# Shaping a nanobody against an anti-sigma factor antagonist

The target is an anti-sigma factor antagonist from Micromonospora, or possibly one domain of it. The nanobody's site is a mostly helical surface with a few loop residues.

Target sequence: MREREERFHVETSVSDDAVCVRAVGVVDIATVAAFRAALWAAPARPELRVDLSGVRVLSAAGVRTLVAARLWVRAQGGELVLVDPPPVVERVLRATGLRRVMPVVAGAAPERLLAAV

Starting nanobody: QVQLQESGGGLVQAGGSLRLSCAASGRTDSIRAVGWFRKAPGKEREFVAAINWSSGKTYYADSVKGRFAFSRDNAKNTVYLQMNSLKPEDTAVYYCVARALVGRTGSVSIFYDYWGQGTQVTVSS

Co-folded model of the target and the binder:
């Protein structure tokens, strides 16, 4: 009971150009259903941002969920972008090959992102 | 508005095949993608397959890749999901979903997902 309530949560924010789903905690077989539900419920926007900055563990189930979400988003002509994966998550993304196919960006303020172009 | 009607579900033995249909009507020119999702009892809804409406490119979940084939009849606004080598784990209600352009807010396009009522697929061992 306590472990489930503290292990994982998700926050969603929506703008005209993007929807951001922020995952916090452990993404494993016990929590992946909540992560998946948030990704499927997210409103369609040209960009689906998945913020991984608060993720401490990304399991194989979490990786498969990101792959499926990317497939759905790409089917409608959108893009799935990963935001701020911490080193442990970055290592998983590289080991699974996802780093080569999923864009990763920093969670800098919007004005900084525009200036960096 | 878009309306979706699924058909083709049923009971089949493991190893068997079924073909699901999803017929779209209404403002079908607004459709950008069509997908299949499934929901088994006690589980969350999961992605199965999708097709880009204009290009016809298909996308599959790893659990069904090589066994399921998604196609579209260009003349009928109908998509099909051919399901081969069915397993008991494929038992679920299958939902067709269309992601459609429904309007704008300023310069930004607004999309909406239209869901069918679902069709039951039961795979017995």
């Amino acid at each position: 009971m306590r472990e489930r309530e503290e292990r994982f949560h998700v926050e969603t924010s929506v703008s005209d150009d993007a929807v951001c789903v922020r995952a916090v905690g452990v993404v494993d077989i016990a929590t992946v259903a909540a992560f998946r539900a948030a990704l499927w419920a997210a409103p369609a926007r040209p960009e689906l941002r998945v913020d991984l900055s608060g993720v401490r563990v990304l399991s194989a189930a979490g990786v498969r969920t990101l792959v499926a979400a990317r497939l759905w988003v790409r089917a409608q002509g959108g893009e799935l972008v990963l935001v701020d994966p911490p080193p442990v998550v970055e290592r998983v993304l590289r080991a699974t090959g996802l780093r080569r196919v999923m864009p990763v960006v920093a969670g800098a303020a919007p004005e900084r992102l525009l200036a960096a172009v | 508005q878009v309306q979706l009607q699924e058909s083709g579900g049923g009971l089949v033995q493991a190893g068997g095949s079924l073909r699901l249909s999803c017929a779209a009507s209404g403002r079908t020119d607004s459709i950008r993608a069509v997908g299949w999702f499934r929901k088994a009892p006690g589980k969350e809804r999961e992605f199965v397959a999708a097709i880009n409406w204009s290009s016809g490119k298909t996308y599959y979940a790893d659990s069904v890749k090589g066994r399921f084939a998604f196609s579209r009849d260009n003349a009928k606004n109908t998509v099909y999901l051919q399901m081969n080598s069915l397993k008991p784990e494929d038992t679920a209600v299958y939902y067709c979903v269309a992601r459609a352009l429904v309007g704008r807010t300023g310069s930004v396009s607004i999309f909406y997902d239209y869901w069918g009522q679902g069709t039951q697929v039961t795979v017995s061992s």

Residues are numbered sequentially along each chain, not by an antibody scheme. All structures and outcomes here come from computation rather than experiment.

The site centres on the target's W40 and a helix carrying L71, W72, R74, A75 and Q76, with A42 and A44 in a nearby loop. The nanobody's framework residues F37 and F47 cover both tryptophans, while its binding loops, CDR1 to CDR3, meet the helix. Each round mutates the best design so far.

## The CDRs around the target helix

What does R32P+A33I do in CDR1? The binder's R32 only grazes target A75, while its A33 rests against W72, A75 and Q76. Predicted binding is much weaker, and no reliable pose emerges. Isoleucine may crowd the helix, or proline may distort the loop.

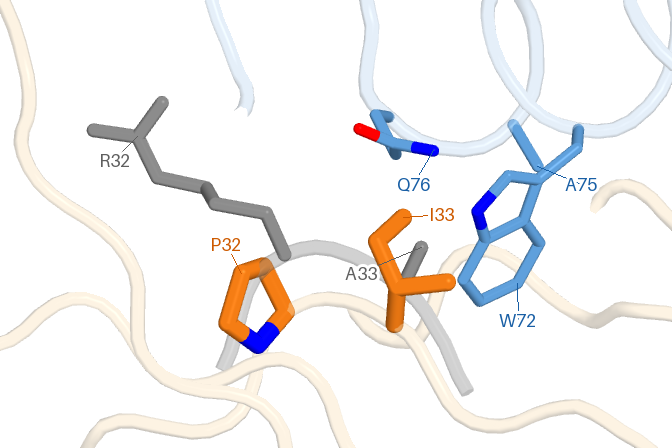
R32P+A33I beside target W72, A75 and Q76, with old side chains gray, new ones orange and target residues blue. The close-ups each come from a single predicted structure, whose polar contacts are dashed; the description keeps to bonds found in a majority of the models.

How does Y112I fare, replacing a CDR3 tyrosine that has no consistent target contact? It brings a large predicted loss, with no convincing placement of the nanobody. The contacts don't explain this, though the ring might support the loop's shape.

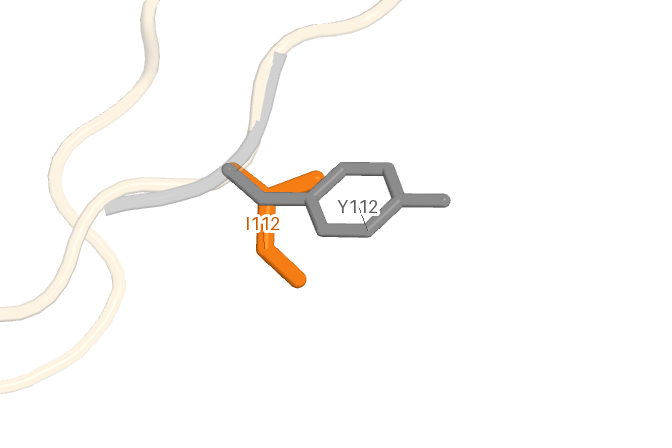
Y112I overlaid on the earlier pose, with no target residue near enough to draw.

What about Y59T+F111L? In CDR2, Y59 lies across target L71, R74 and A75, and in CDR3, F111 touches target A44. The calculation strongly disfavors the pair and leaves the pose uncertain. Losing either ring could remove useful packing.

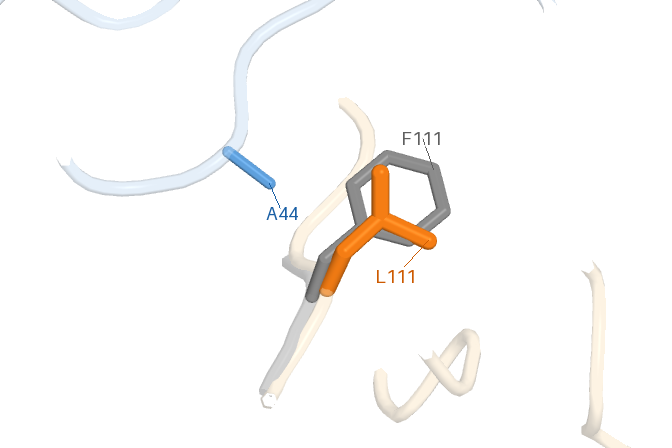
F111L overlaid on the earlier pose, near target A44.

What happens with A33Y+F111M, which changes the binder's alanine against W72, A75 and Q76 and its phenylalanine against A44? The pair is predicted to diminish binding sharply. No dependable complex forms in the model, perhaps because tyrosine needs too much room, though methionine may contribute.

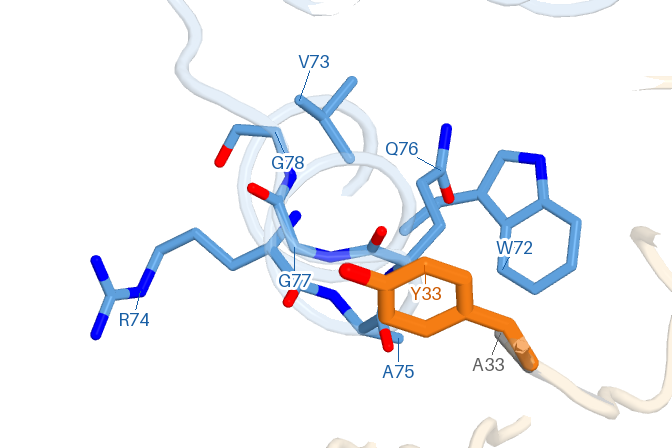
A33Y overlaid on the earlier pose, with target residues W72 through G78.

And A33F alone, at that same contact with W72, A75 and Q76? Predicted binding is weaker, and the pose is again unresolved. Alanine's methyl group probably fits a space too tight for a ring. The starting nanobody remains the best design so far.

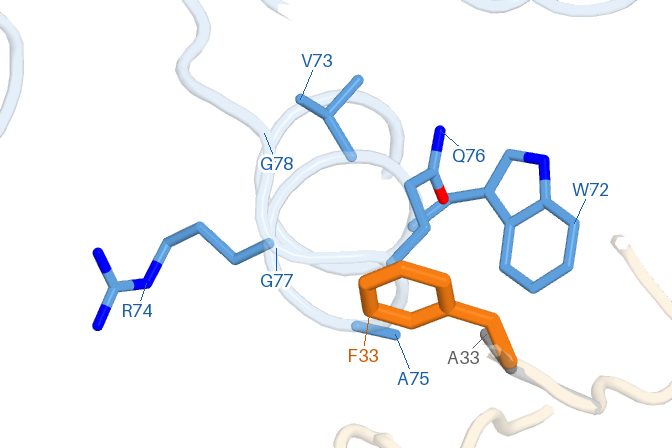
A33F overlaid on the earlier pose, with target residues W72 through G78.

## CDR3 and the stretch from target W40 to A44

What comes of I110G+D113Q, at two CDR3 positions with no lasting target contact? The result is a predicted gain, and both mutations are carried forward. G110 still makes no steady contact, but Q113 hydrogen-bonds to the backbone of target W40, and the binder's R99 gains a hydrogen bond to the backbone of target A42. Glutamine is longer than aspartate and can donate a hydrogen bond, while glycine may let the loop settle differently. Either could account for the gain.

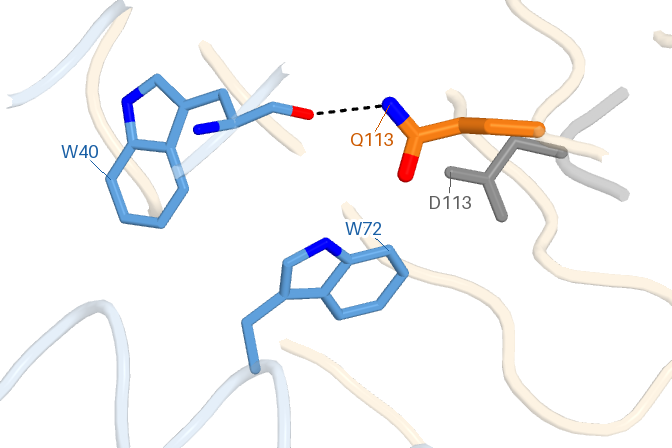
D113Q with target W40 and W72.

How about R99I, given that this arginine makes the A42 bond and also leans on target A44, W72 and Q76? The mutation is predicted to strengthen binding and joins the best design so far. I99 keeps the packing but gives up the hydrogen bond, and the binder's A33 loses its contact with W72. A compact hydrophobic side chain may suit the space beside the tryptophan better than a charge that must shed water.

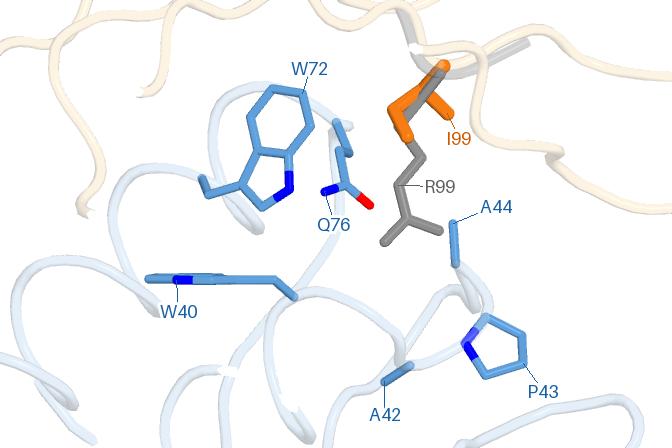
R99I among target W40, A42, P43, A44, W72 and Q76.

## Along the helix from target L71 to Q76

What does A33I+F111G do in this setting, where the binder's A33 touches Q76 and its F111 still meets A44? It is predicted to weaken binding greatly, and the model finds no trustworthy pose. Added bulk at the helix and lost packing at the loop are both plausible causes.

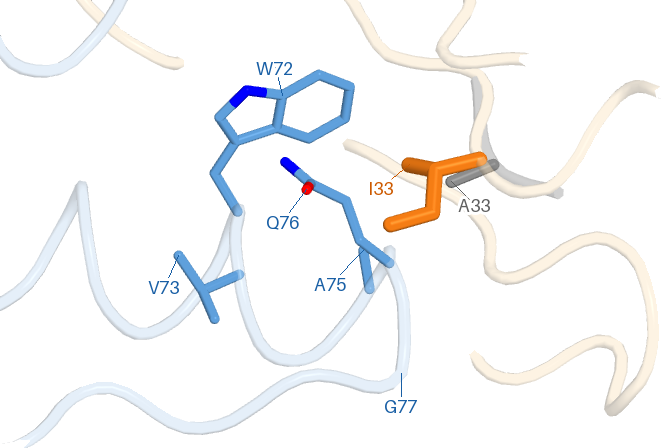
A33I overlaid on the earlier pose, with target W72, V73, A75, Q76 and G77.

What if Y59V alone replaces the tyrosine spanning target L71, R74 and A75? A large predicted loss follows, with no clear docking position. Valine is hydrophobic but probably too short to cover the stretch of helix that the flat ring does.

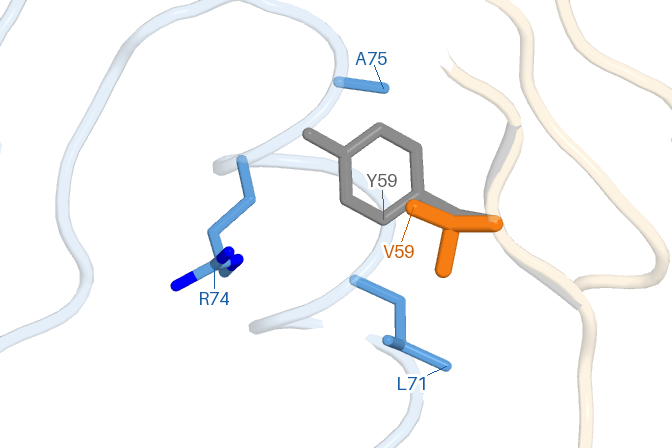
Y59V overlaid on the earlier pose, with target L71, R74 and A75.

How does A33I behave by itself, at the binder's contact with Q76? It is strongly disfavored by the calculation, which cannot place the nanobody with confidence. Isoleucine thus needs no second mutation to do harm, supporting the idea that space here is tight.

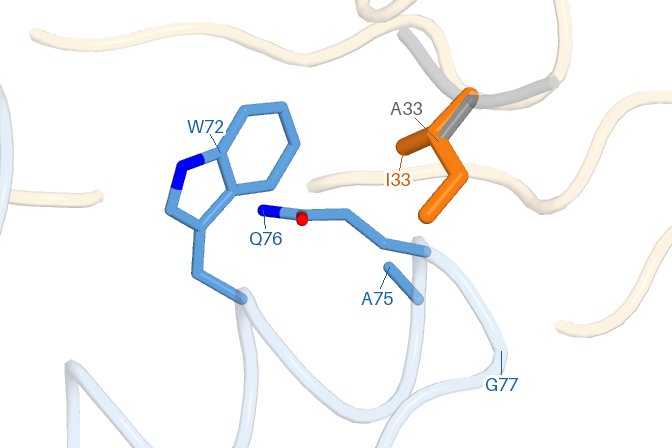
A33I overlaid on the earlier pose, with target W72, A75, Q76 and G77.

What about A33I+N52S? Alongside the alanine touching Q76, this changes a CDR2 asparagine that sits against target A75 and hydrogen-bonds to its backbone. Predicted binding is far weaker than for the best design so far, and the pose is uncertain. A smaller residue at 52 apparently does not make room for isoleucine, and serine may fall short of the backbone.

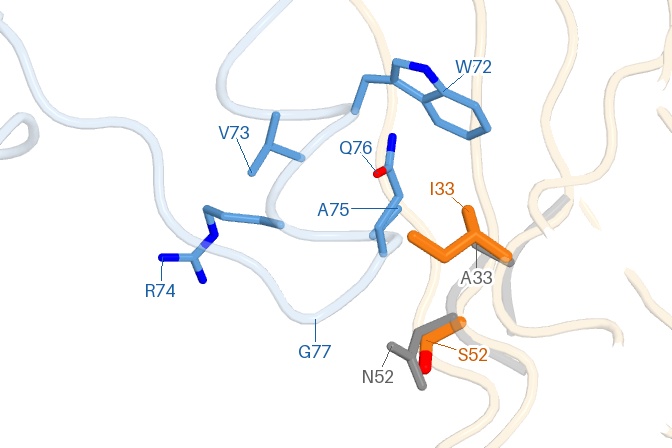
A33I+N52S overlaid on the earlier pose, with target residues W72 through G77.

## The contacts at target W40 and A44

What happens when Q113Y replaces the glutamine bonded to the backbone of target W40? The mutation is predicted to diminish binding greatly, leaving no reliable pose. A bulky, rigid ring probably cannot reproduce the bond made by a flexible amide.

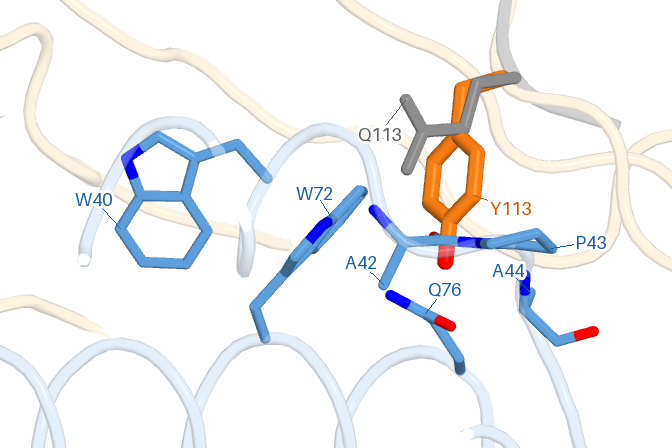
Q113Y overlaid on the earlier pose, with target W40, A42, P43, A44, W72 and Q76.

How does I51V+F111V fare? In CDR2, I51 only brushes target A75, while in CDR3, F111 rests on target A44. The calculation strongly disfavors the pair and settles on no convincing complex. Valine may not reach A44, although trimming I51 could also disturb the nanobody's own packing.

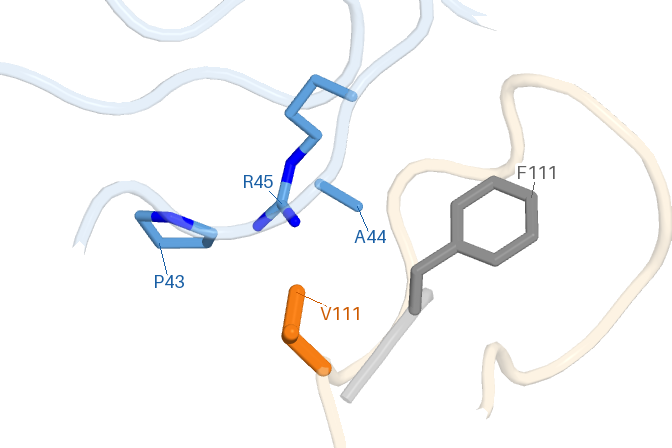
F111V with target P43, A44 and R45.

## Around target R74, A75 and Q76

What does R32Q+Y59Q do? The binder's R32 makes only glancing contact with A75, whereas its Y59 covers L71, R74 and A75. Predicted binding is much weaker, with no well-defined pose. Polar glutamine is likely a poor substitute for the ring, though the effect of R32Q cannot be separated out.

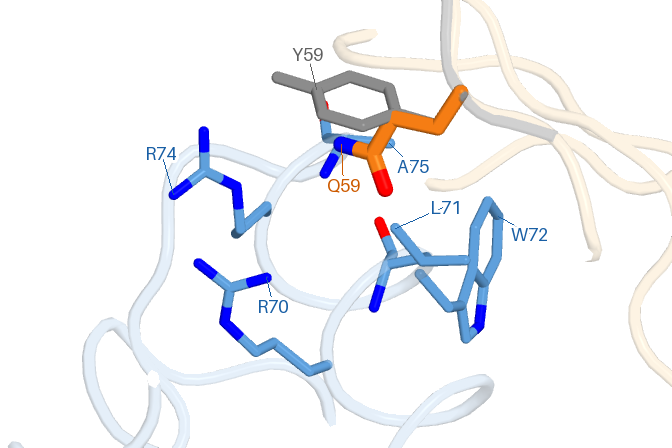
Y59Q overlaid on the earlier pose, with target R70, L71, W72, R74 and A75.

And K57E+Y59M? The binder's K57 sits near the similarly charged target R74, which Y59 contacts along with L71 and A75. The outcome is a large predicted loss. Yet E57 forms a salt bridge with R74, and M59 touches the same residues as the tyrosine, so the contacts don't explain the result. Flexible methionine may simply pack less well than a flat ring.

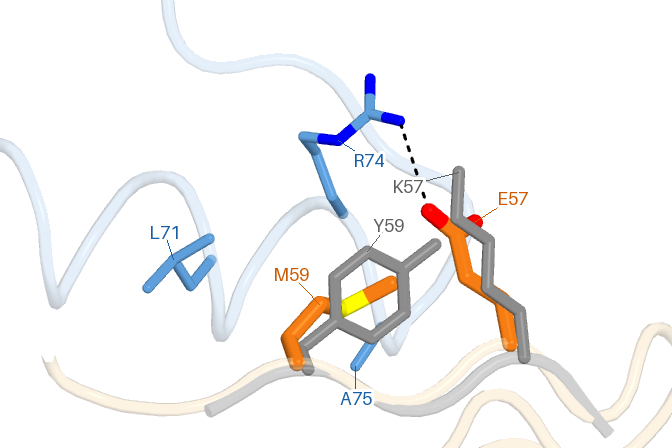
K57E+Y59M with target L71, R74 and A75.

What follows from A33S+Q113D, changing the alanine against target Q76 and the glutamine bonded to target W40? The pair is predicted to weaken binding. S33 touches both A75 and Q76, but the restored aspartate has no steady target contact. Losing the backbone hydrogen bond is a plausible cause, though serine may share the responsibility.

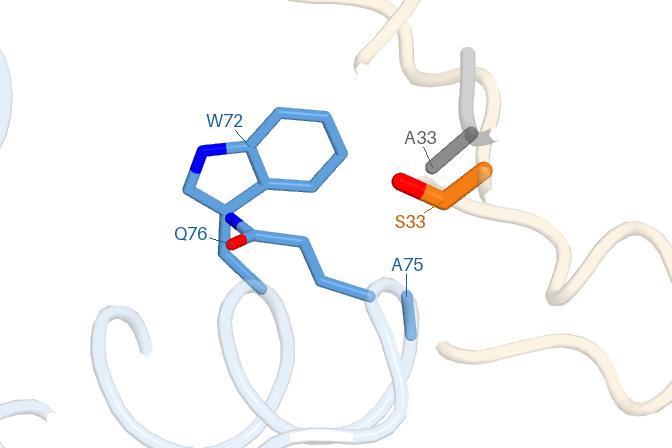
A33S with target W72, A75 and Q76.

## The whole interface

The best design overall carries R99I+I110G+D113Q. Its predicted binding is much stronger than that of the starting nanobody, and its interface is modelled with moderate confidence.

Final sequence: QVQLQESGGGLVQAGGSLRLSCAASGRTDSIRAVGWFRKAPGKEREFVAAINWSSGKTYYADSVKGRFAFSRDNAKNTVYLQMNSLKPEDTAVYYCVAIALVGRTGSVSGFYQYWGQGTQVTVSS

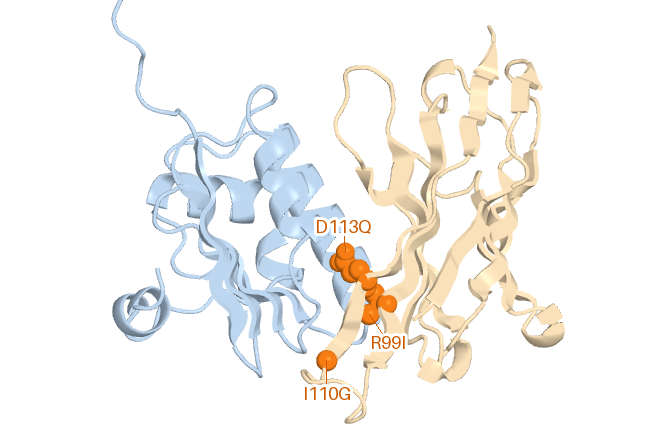
The final complex, with the target pale blue, the binder pale orange and the side chains changed by R99I+I110G+D113Q as orange spheres.

The predictions favor a binder that gives target W40 and W72 a hydrophobic cover. The binder's F37, F47, A50 and V97 supply much of it, though none was varied, and at position 99 isoleucine is preferred to arginine. Around that patch, the binder's neutral amides N52 and Q113 bond to the target backbone. Glutamine at 113 is favored together with glycine at 110.

Along the helix, the calculations favor a small alanine at binder position 33 and a broad tyrosine at 59. In CDR3 they support keeping Y112, despite its lack of steady contact, and probably F111, which was only ever changed alongside another residue. They argue against bulk at 33, non-aromatic replacements at 59 and tyrosine at 113, and against relying on a salt bridge to target R74 to make up for a lost ring.